The target was the REP element-mobilizing transposase RayT from Bacteroidota.

Target sequence: MGFKYSITTNEKYFLTITVVDWVDVFTRKELAAVIVDALNYCIEHKGLQVYAWCLMPSHLHLIASTNNDEILLSDVMRDFKKFTSKEVVKTIQLIPESRREWLLNKFEFAGRYNPKIKNYKFWQDGLHPIEVTSNKFTDQKLNYIHQNPVEAGIVYSAKDYILSSAAVYAGEYPGLVKVTILE

Starting nanobody, numbered sequentially rather than by an antibody scheme: DVQLVESGGGLVQPGGSLRLSCVASGFLMIYYGMGWVRQAPGKGLEWVSDIGILGYTNYADSVKGRFAISRDNAKNTLYLQMNRLKPEDTAVYYCARHSPMGREDGDSSAFIAGQGTQVTVSS

In silico complex, binder last:
Amino acid sequence: MGFKYSITTNEKYFLTITVVDWVDVFTRKELAAVIVDALNYCIEHKGLQVYAWCLMPSHLHLIASTNNDEILLSDVMRDFKKFTSKEVVKTIQLIPESRREWLLNKFEFAGRYNPKIKNYKFWQDGLHPIEVTSNKFTDQKLNYIHQNPVEAGIVYSAKDYILSSAAVYAGEYPGLVKVTILE
Amino acid sequence: DVQLVESGGGLVQPGGSLRLSCVASGFLMIYYGMGWVRQAPGKGLEWVSDIGILGYTNYADSVKGRFAISRDNAKNTLYLQMNRLKPEDTAVYYCARHSPMGREDGDSSAFIAGQGTQVTVSS
């Protein structure tokens, strides 16, 4: 009777978090830094464990878990999305960004449909969690995450993309995010 | 545990230069944005400069063009090059680790743990 939606401490999830309309936001280093800073904060203070990451221009891939049975990965990721949404929108208003008005209008339109209240929506709903249940499946997702920038034509070699864990897995420790390496 | 140790302050004449250093221990600096704040006698903390994980730098208007922030992640050390110093730059300078998401948890957006280094600009 019933089924389980809860996340346990030892279960790893492949997560995809996407900007509304797939807008290319993270080509700006100031905006990418918001994501990286928040990931490291969640690792240090909220029990997040990140095994792999890749920040593409319009989305973030993670293989992640929590380090404690009392901490739900979904709660950590909710806090992450809430903070990064607010901070990216704030940062767009503060930096020299040629697309500023277009970006803000895009995210305002994606917000709630009350025309008297300004509200921004940055991330698409959901985390698209896929439980990582075997070493083979884990290896496939790890490879997928690290090859994404190569397949997109951004870099020639995965380890050259600094907004991912690829270089760390190639032995160039430390990277920008404090990952726990999968053995 | 986490330590930030500032050095390089001193007494200097107006127009002079100083280079401040901040050595971090207990954490890897590469994972964090870092910055400098200062406190003049009898005043609150004033933001001076920061440098993000990806190298983007920002400066308070009062120091822009005169100060240059940098970091050496391999040495776990943050720097502030201060040129064309003015009497109003007199303060204790503190190194800070950024914690912008900490603000959502009711904490300060910057972590300051060191004793600071005194900079005095006078003739």
């Amino acid at each position: 009777m019933g089924f389980k939606y809860s996340i346990t401490t030892n279960e790893k999830y492949f997560l995809t978090i996407t900007v509304v309309d797939w807008v290319d936001v993270f080509t700006r280093k100031e905006l990418a830094a918001v994501i990286v800073d928040a990931l490291n904060y969640c690792i240090e203070h909220k029990g997040l464990q990140v095994y792999a990451w890749c920040l593409m221009p319009s989305h973030l891939h993670l293989i992640a878990s929590t380090n404690n049975d009392e901490i739900l990965l979904s709660d950590v990721m909710r806090d992450f999305k809430k903070f990064t949404s607010k901070e990216v929108v704030k940062t767009i208003q503060l930096i020299p960004e040629s697309r500023r008005e277009w970006l803000l209008n895009k995210f305002e339109f994606a917000g709630r449909y009350n025309p008297k209240i300004k509200n921004y929506k940055f991330w698409q709903d959901g985390l698209h969690p896929i439980e990582v249940t075997s070493n083979k499946f884990t290896d496939q997702k790890l490879n997928y995450i690290h090859q994404n920038p190569v397949e997109a034509g951004i870099v020639y070699s995965a380890k050259d993309y600094i907004l991912s864990s690829a270089a760390v897995y190639a032995g160039e420790y430390p990277g920008l995010v404090k990952v726990t390496i999968l053995e | 545990d986490v330590q930030l140790v500032e050095s390089g302050g001193g007494l200097v004449q107006p127009g002079g230069s100083l280079r401040l250093s901040c050595v971090a221990s207990g954490f890897l600096m590469i994972y964090y944005g870092m910055g400098w704040v200062r406190q003049a006698p009898g005043k609150g903390l004033e933001w001076v400069s920061d440098i993000g994980i990806l190298g983007y730098t920002n400066y308070a208007d009062s120091v822009k063009g005169r100060f240059a922030i940098s970091r050496d992640n391999a040495k776990n050390t943050l720097y502030l090059q201060m040129n064309r110093l003015k009497p109003e730059d007199t303060a204790v300078y503190y190194c800070a680790r950024h914690s912008p998401m900490g603000r959502e948890d009711g904490d300060s957006s910057a972590f300051i743990a060191g004793q600071g280094t005194q900079v005095t600009v006078s003739s």

All structures and effects on binding described here came from computed models of the complex, not from measurement.

The first mutant was Y31D+Y56N+S99G, and its predicted binding was far worse than that of the starting design, which remained the baseline. Binder Y31 had made a backbone hydrogen bond to target N40 and rested against L176, V177 and K178. Binder Y56 had lain against target K29 and E30, while S99 only grazed target Y41. The mutant could not be placed reliably on the target, so the loss of aromatic packing was only a possible cause.

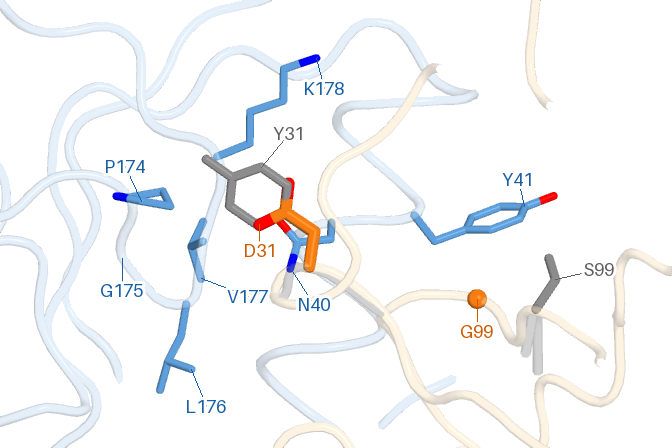
Y31D and S99G overlaid on the earlier pose near target N40, Y41 and L176, with old side chains gray, new ones orange and target residues blue. Here and below, any dashes link polar atoms that lie close in one sampled model; a bond that most other predictions lack is treated as absent in the text.

For the L54R+G55I mutant, the computed strength of binding shrank sharply. Binder L54 had nestled among target K29, A32, A33, L163 and L176, while G55 just reached target K29. No dependable complex emerged. Arginine may have been ill suited to that largely nonpolar patch, or isoleucine may have strained a loop built around glycine.

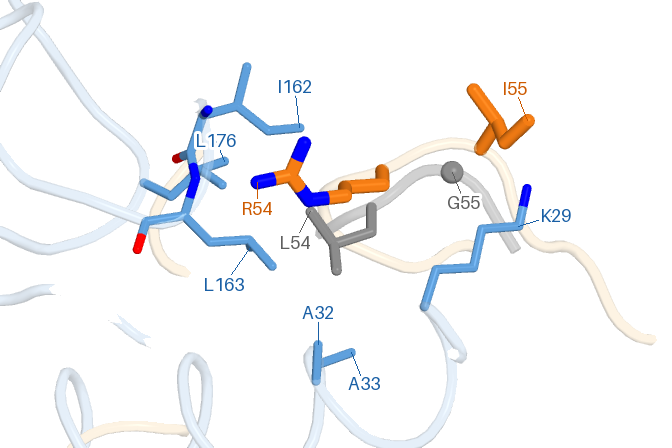
L54R and G55I overlaid on the earlier pose, with target K29, A32, A33, L163 and L176.

For binding to the target, L54W+D105T was predicted to be severely detrimental. It put a much larger ring in the leucine's place and removed the carboxylate of binder D105, which had formed a hydrogen bond with target Y41 and a salt bridge with K46. Crowding and the lost charge were both plausible causes, but the modelled arrangement was too uncertain to interpret.

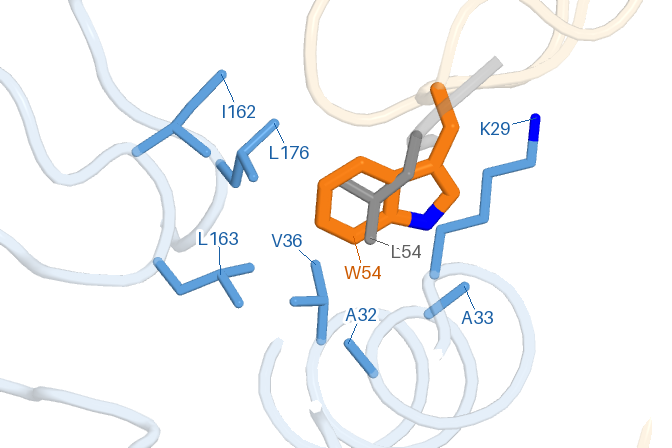
L54W among target A32, A33, V36, L163 and L176.

Modelled binding after I30W+G33A+L54Q was much worse than that of the baseline. Binder I30 had leaned on target P174, and binder G33 had lain just within reach of target D37. The mutant enlarged both and made position 54 polar. It found no convincing position on the target, and the damage could not be assigned to one edit.

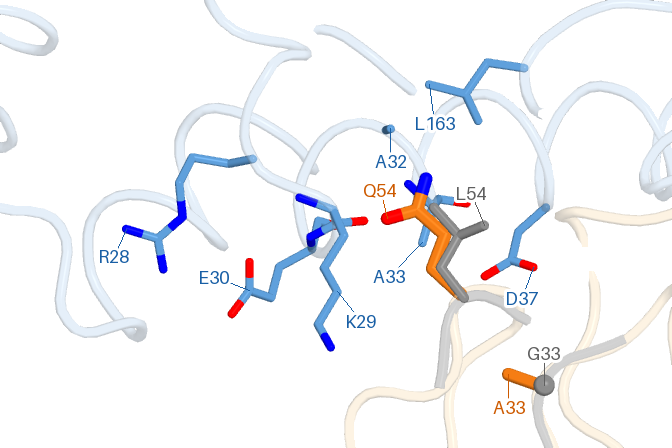
L54Q and G33A overlaid on the earlier pose, with target K29, A33, D37 and L163.

For the L28Q+Y56F+P100T mutant, the predicted strength of binding grew, and it became the baseline. Binder Q28 gave up the leucine's contact with target P174, while F56 kept the packing against target K29 and E30 without a hydroxyl. Binder T100 touched target E87 as well as the proline's partner, F83. Elsewhere, binder D107 gained a hydrogen bond to target H45, and binder R103 no longer sat near the like charge of target K90. Replacing a rigid proline may have let this loop settle, although no edit was tested alone.

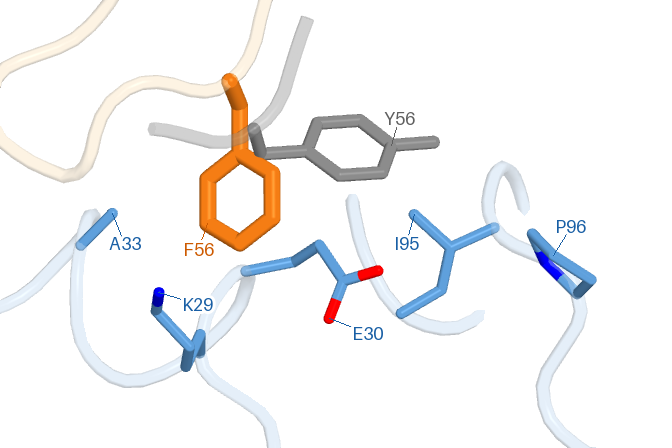
Y56F beside target K29, E30 and A33.

For binding to the target, F56G was computed to be roughly neutral, and the baseline kept F56. Glycine lost the ring's packing against target K29 and E30, while binder A110 picked up a contact with target H45. Either the ring contributed little or the new contact offset its loss.

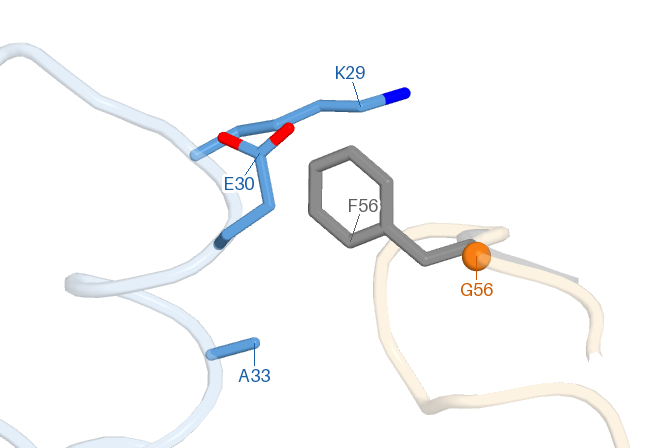
F56G with target K29, E30 and A33.

Predicted binding after G33N+T100V was better than that of the baseline, and both edits were carried forward. Binder G33 had held no lasting contact, whereas N33 formed a hydrogen bond to target D37, a natural pairing of an amide donor with a carboxylate. Binder V100 lost the threonine's contact with target E87 but stayed on F83, an apt partner for a nonpolar side chain. Either change could have supplied the gain.

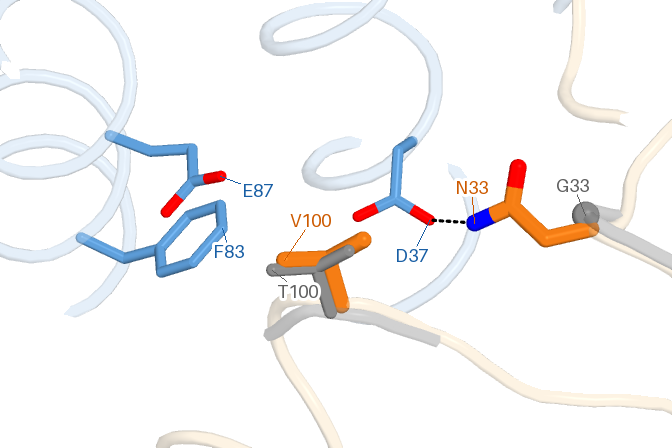
T100V and G33N with target D37, F83 and E87.

For the Y31E+M101K+A110M mutant, the expected strength of binding fell steeply. Binder M101 had lain among target A38, Y41, C42, D79 and F83, with a backbone hydrogen bond to D37. Binder Y31 had covered target N40 and L176 to K178, and A110 had touched target Y41 and H45. No reliable complex was obtained. Burying a lysine charge in the methionine's mostly nonpolar site may have been costly, though the other edits could also have contributed.

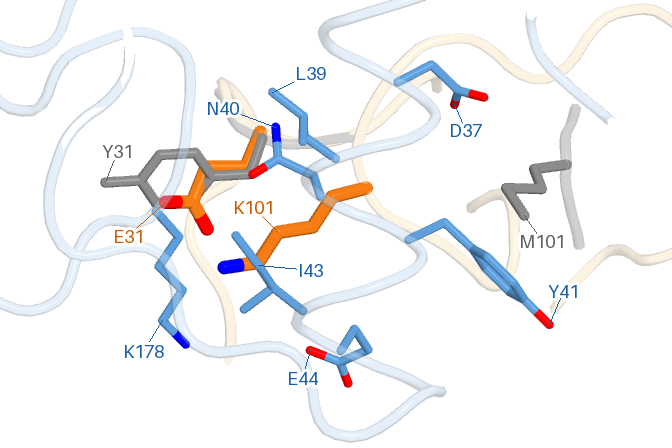
M101K and Y31E overlaid on the earlier pose, with target D37, N40, Y41 and K178.

For binding to the target, Y32I+D107W was strongly detrimental in the prediction. Binder Y32 had been hydrogen bonded to target E44, and binder D107 to target Y41. Isoleucine has no polar group to offer, and tryptophan is far bulkier than aspartate. Both bonds were plausibly lost, but the mutant's placement was too doubtful to show it.

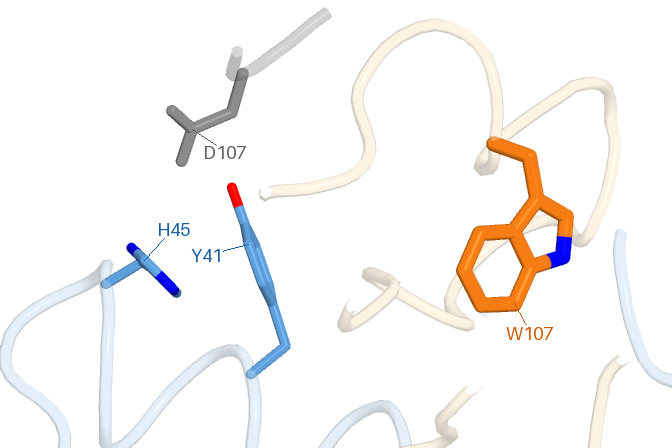
D107W overlaid on the earlier pose, with target Y41 and H45.

Computed binding after Y31Q was far better than that of the baseline, and this mutant took its place. Binder Q31 kept the backbone hydrogen bond to target N40 and the packing on L176 and K178, but bonded to the target backbone at G175, where tyrosine had used P174. Its neighbors gained too: binder Q28 met target P174, binder I30 met target L176, and binder Y32 formed a hydrogen bond to target K178, although binder F56 left target A33. The slimmer, flexible amide probably allowed the whole loop to fit more closely. Acidic residues here had appeared only alongside other edits, so their own effect remained unknown.

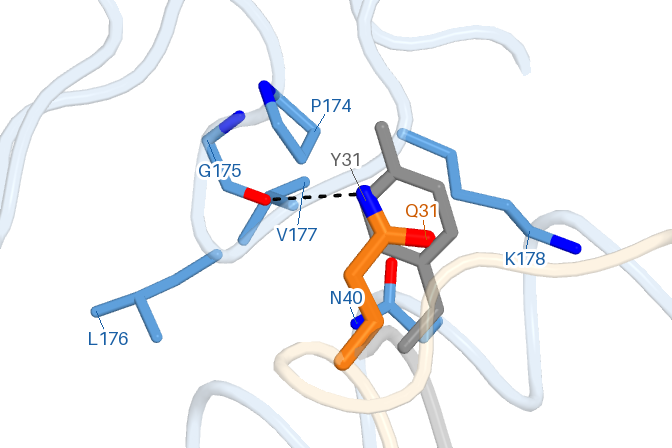
Y31Q with target N40 and the stretch from P174 to K178.

For the Y32L+A110V mutant, the modelled strength of binding shrank. Binder L32 made no stable contact, forfeiting the tyrosine's hydrogen bonds to target E44 and K178. Binder V110 packed against target Y41 and H45 as alanine had. Binder I30 gained a contact with target P174, but binder D107 lost its bond to target H45. The missing polar interactions offered the likeliest explanation.

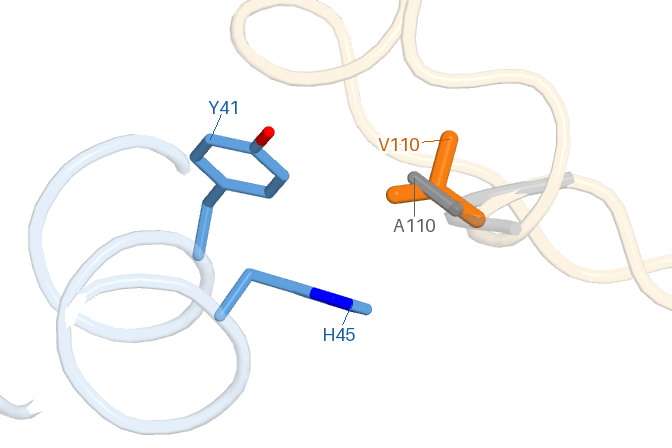
A110V against target Y41 and H45.

For binding to the target, D107G+S109I was predicted to be detrimental. Binder D107 had formed hydrogen bonds to target Y41 and H45, and S109 had brushed the same histidine. Neither replacement held a steady contact, and binder Q28 and A110 parted from target Y173 and Y41, respectively. Since the serine had done little, losing the aspartate probably mattered more.

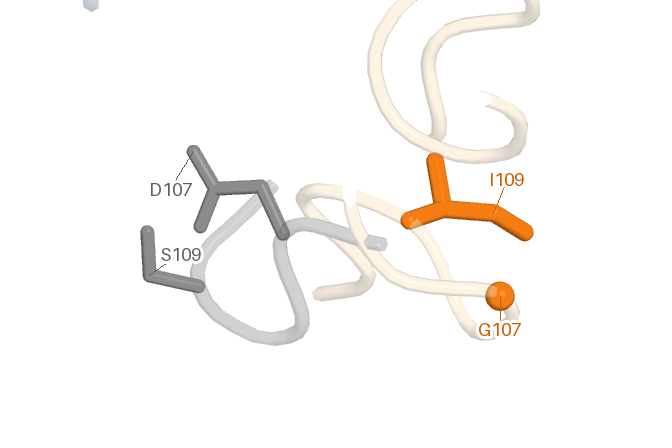
D107G and S109I, with the old binder overlaid on the new pose.

Expected binding after I30L+F56N+S109Y was worse than that of the baseline. Binder L30 added target P174 to the existing contact with L176, binder N56 kept target E30 but lost K29, and binder Y109 only skimmed target H45, as serine had. Binder Q28 and A110 again separated from target Y173 and Y41. These scattered changes pointed to no single cause.

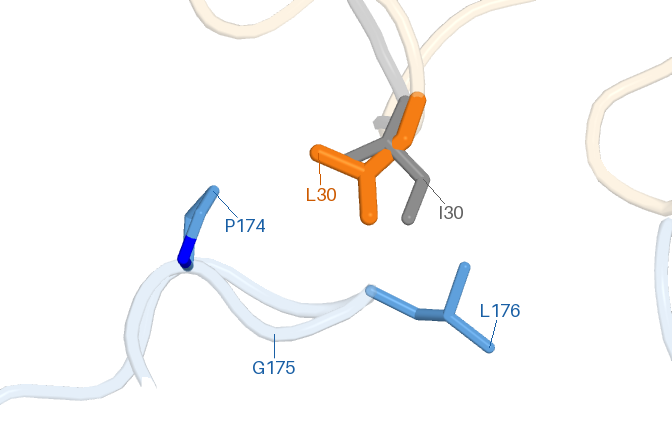
I30L beside target P174, G175 and L176.

For the F56Y mutant, the predicted strength of binding persisted at about the same level, and F56 was retained. The restored tyrosine packed against target E30 and A33 instead of K29 and E30. This indifference to the hydroxyl suggested that the earlier gain from L28Q+Y56F+P100T had owed little to position 56.

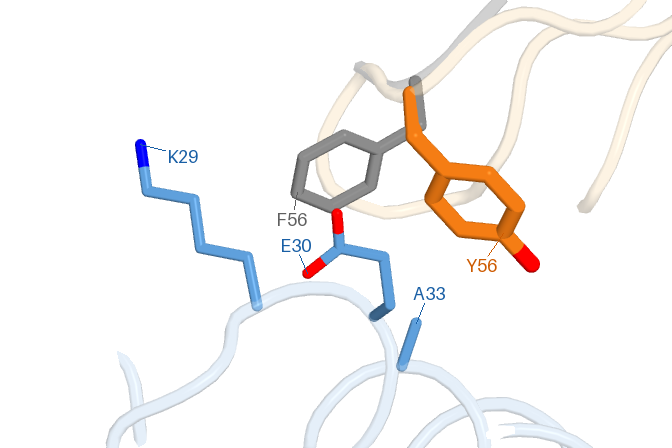
F56Y with target K29, E30 and A33.

For binding to the target, V100L+G102N was computed to be highly detrimental. Binder L100 kept its contacts with target D37 and E87 but lost F83, while N102, like glycine, hardly reached target Y41. Binder D107 also lost its hydrogen bond and packing with target Y41, and binder R103 returned to the vicinity of the positively charged target K90. The longer side chain or the loss of a flexible glycine seemed to have disturbed the wider loop.

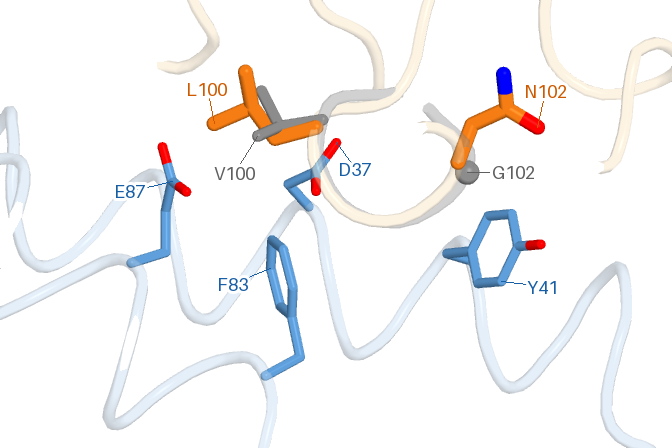
V100L and G102N with target D37, Y41, F83 and E87.

Predicted binding after L54K+M101I was far worse than that of the baseline. Binder L54 had sat against target K29, A32, A33 and L176, and binder M101 had occupied the site around target Y41, C42 and F83. The mutant yielded no trustworthy complex. Lysine brought charge to the first patch, and branched isoleucine may have lacked methionine's reach into the second.

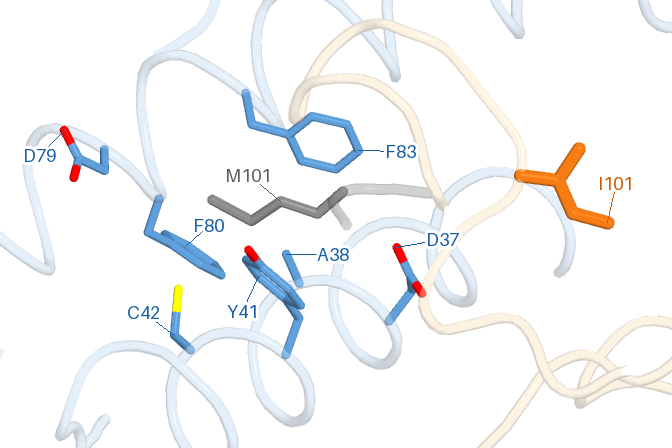
M101I overlaid on the earlier pose, among target A38, Y41, C42, D79 and F83.

For the I30V+F56W mutant, the computed strength of binding held about steady, and the baseline was unchanged. The shorter binder V30 only grazed target P174, G175 and L176, where isoleucine had packed against L176. Binder W56 kept target E30 and exchanged K29 for I95. Both positions appeared tolerant, unless opposing effects had cancelled.

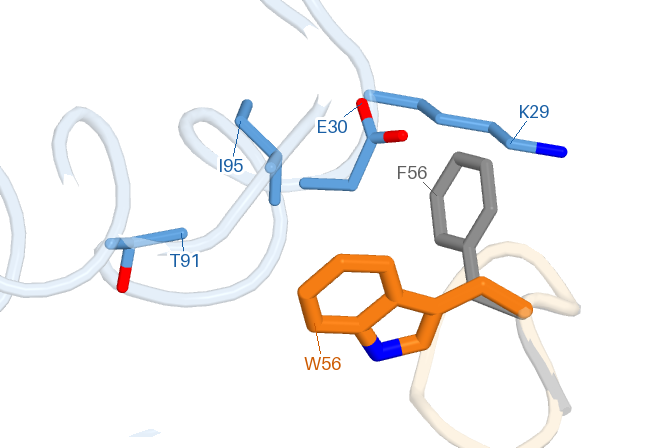
F56W with target K29, E30, T91 and I95.

The best design overall carried L28Q+Y31Q+G33N+Y56F+P100V. It was predicted to bind far better than the starting nanobody, and its interface was modelled with confidence.

Final sequence: DVQLVESGGGLVQPGGSLRLSCVASGFQMIQYNMGWVRQAPGKGLEWVSDIGILGFTNYADSVKGRFAISRDNAKNTLYLQMNRLKPEDTAVYYCARHSVMGREDGDSSAFIAGQGTQVTVSS

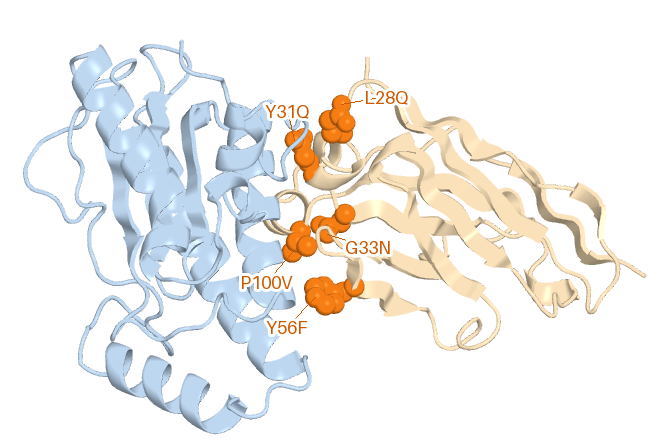
The whole final complex, with the target pale blue, the binder pale orange and side chains that differ from the start as orange spheres.

Against this target, the predictions favored well-fitted nonpolar side chains surrounded by hydrogen-bonding groups. The clearest preference was for glutamine over tyrosine at binder position 31, facing the target loop from P174 to K178. Beside it, the favored design used Y32 to bond with target E44 and K178, and N33 to bond with target D37. The acidic binder residues D105 and D107 engaged target Y41, H45 and K46, while binder R97 paired with target E44.

Nonpolar packing came from binder I53 and L54 against the target helix around A33, from M101 among target A38, Y41, C42 and F83, and from a compact V100 on target F83. Binder position 56 was permissive, with glycine and aromatic rings giving similar predicted binding.

The predictions argued against charged, polar or bulky replacements for binder L54, charged or branched replacements for M101, enlarging positions 100 and 102 together, and removing the hydrogen-bonding groups of Y32, D105 or D107. Each of these cautions rested on mutants with several edits, and the most often repeated was to keep leucine at position 54.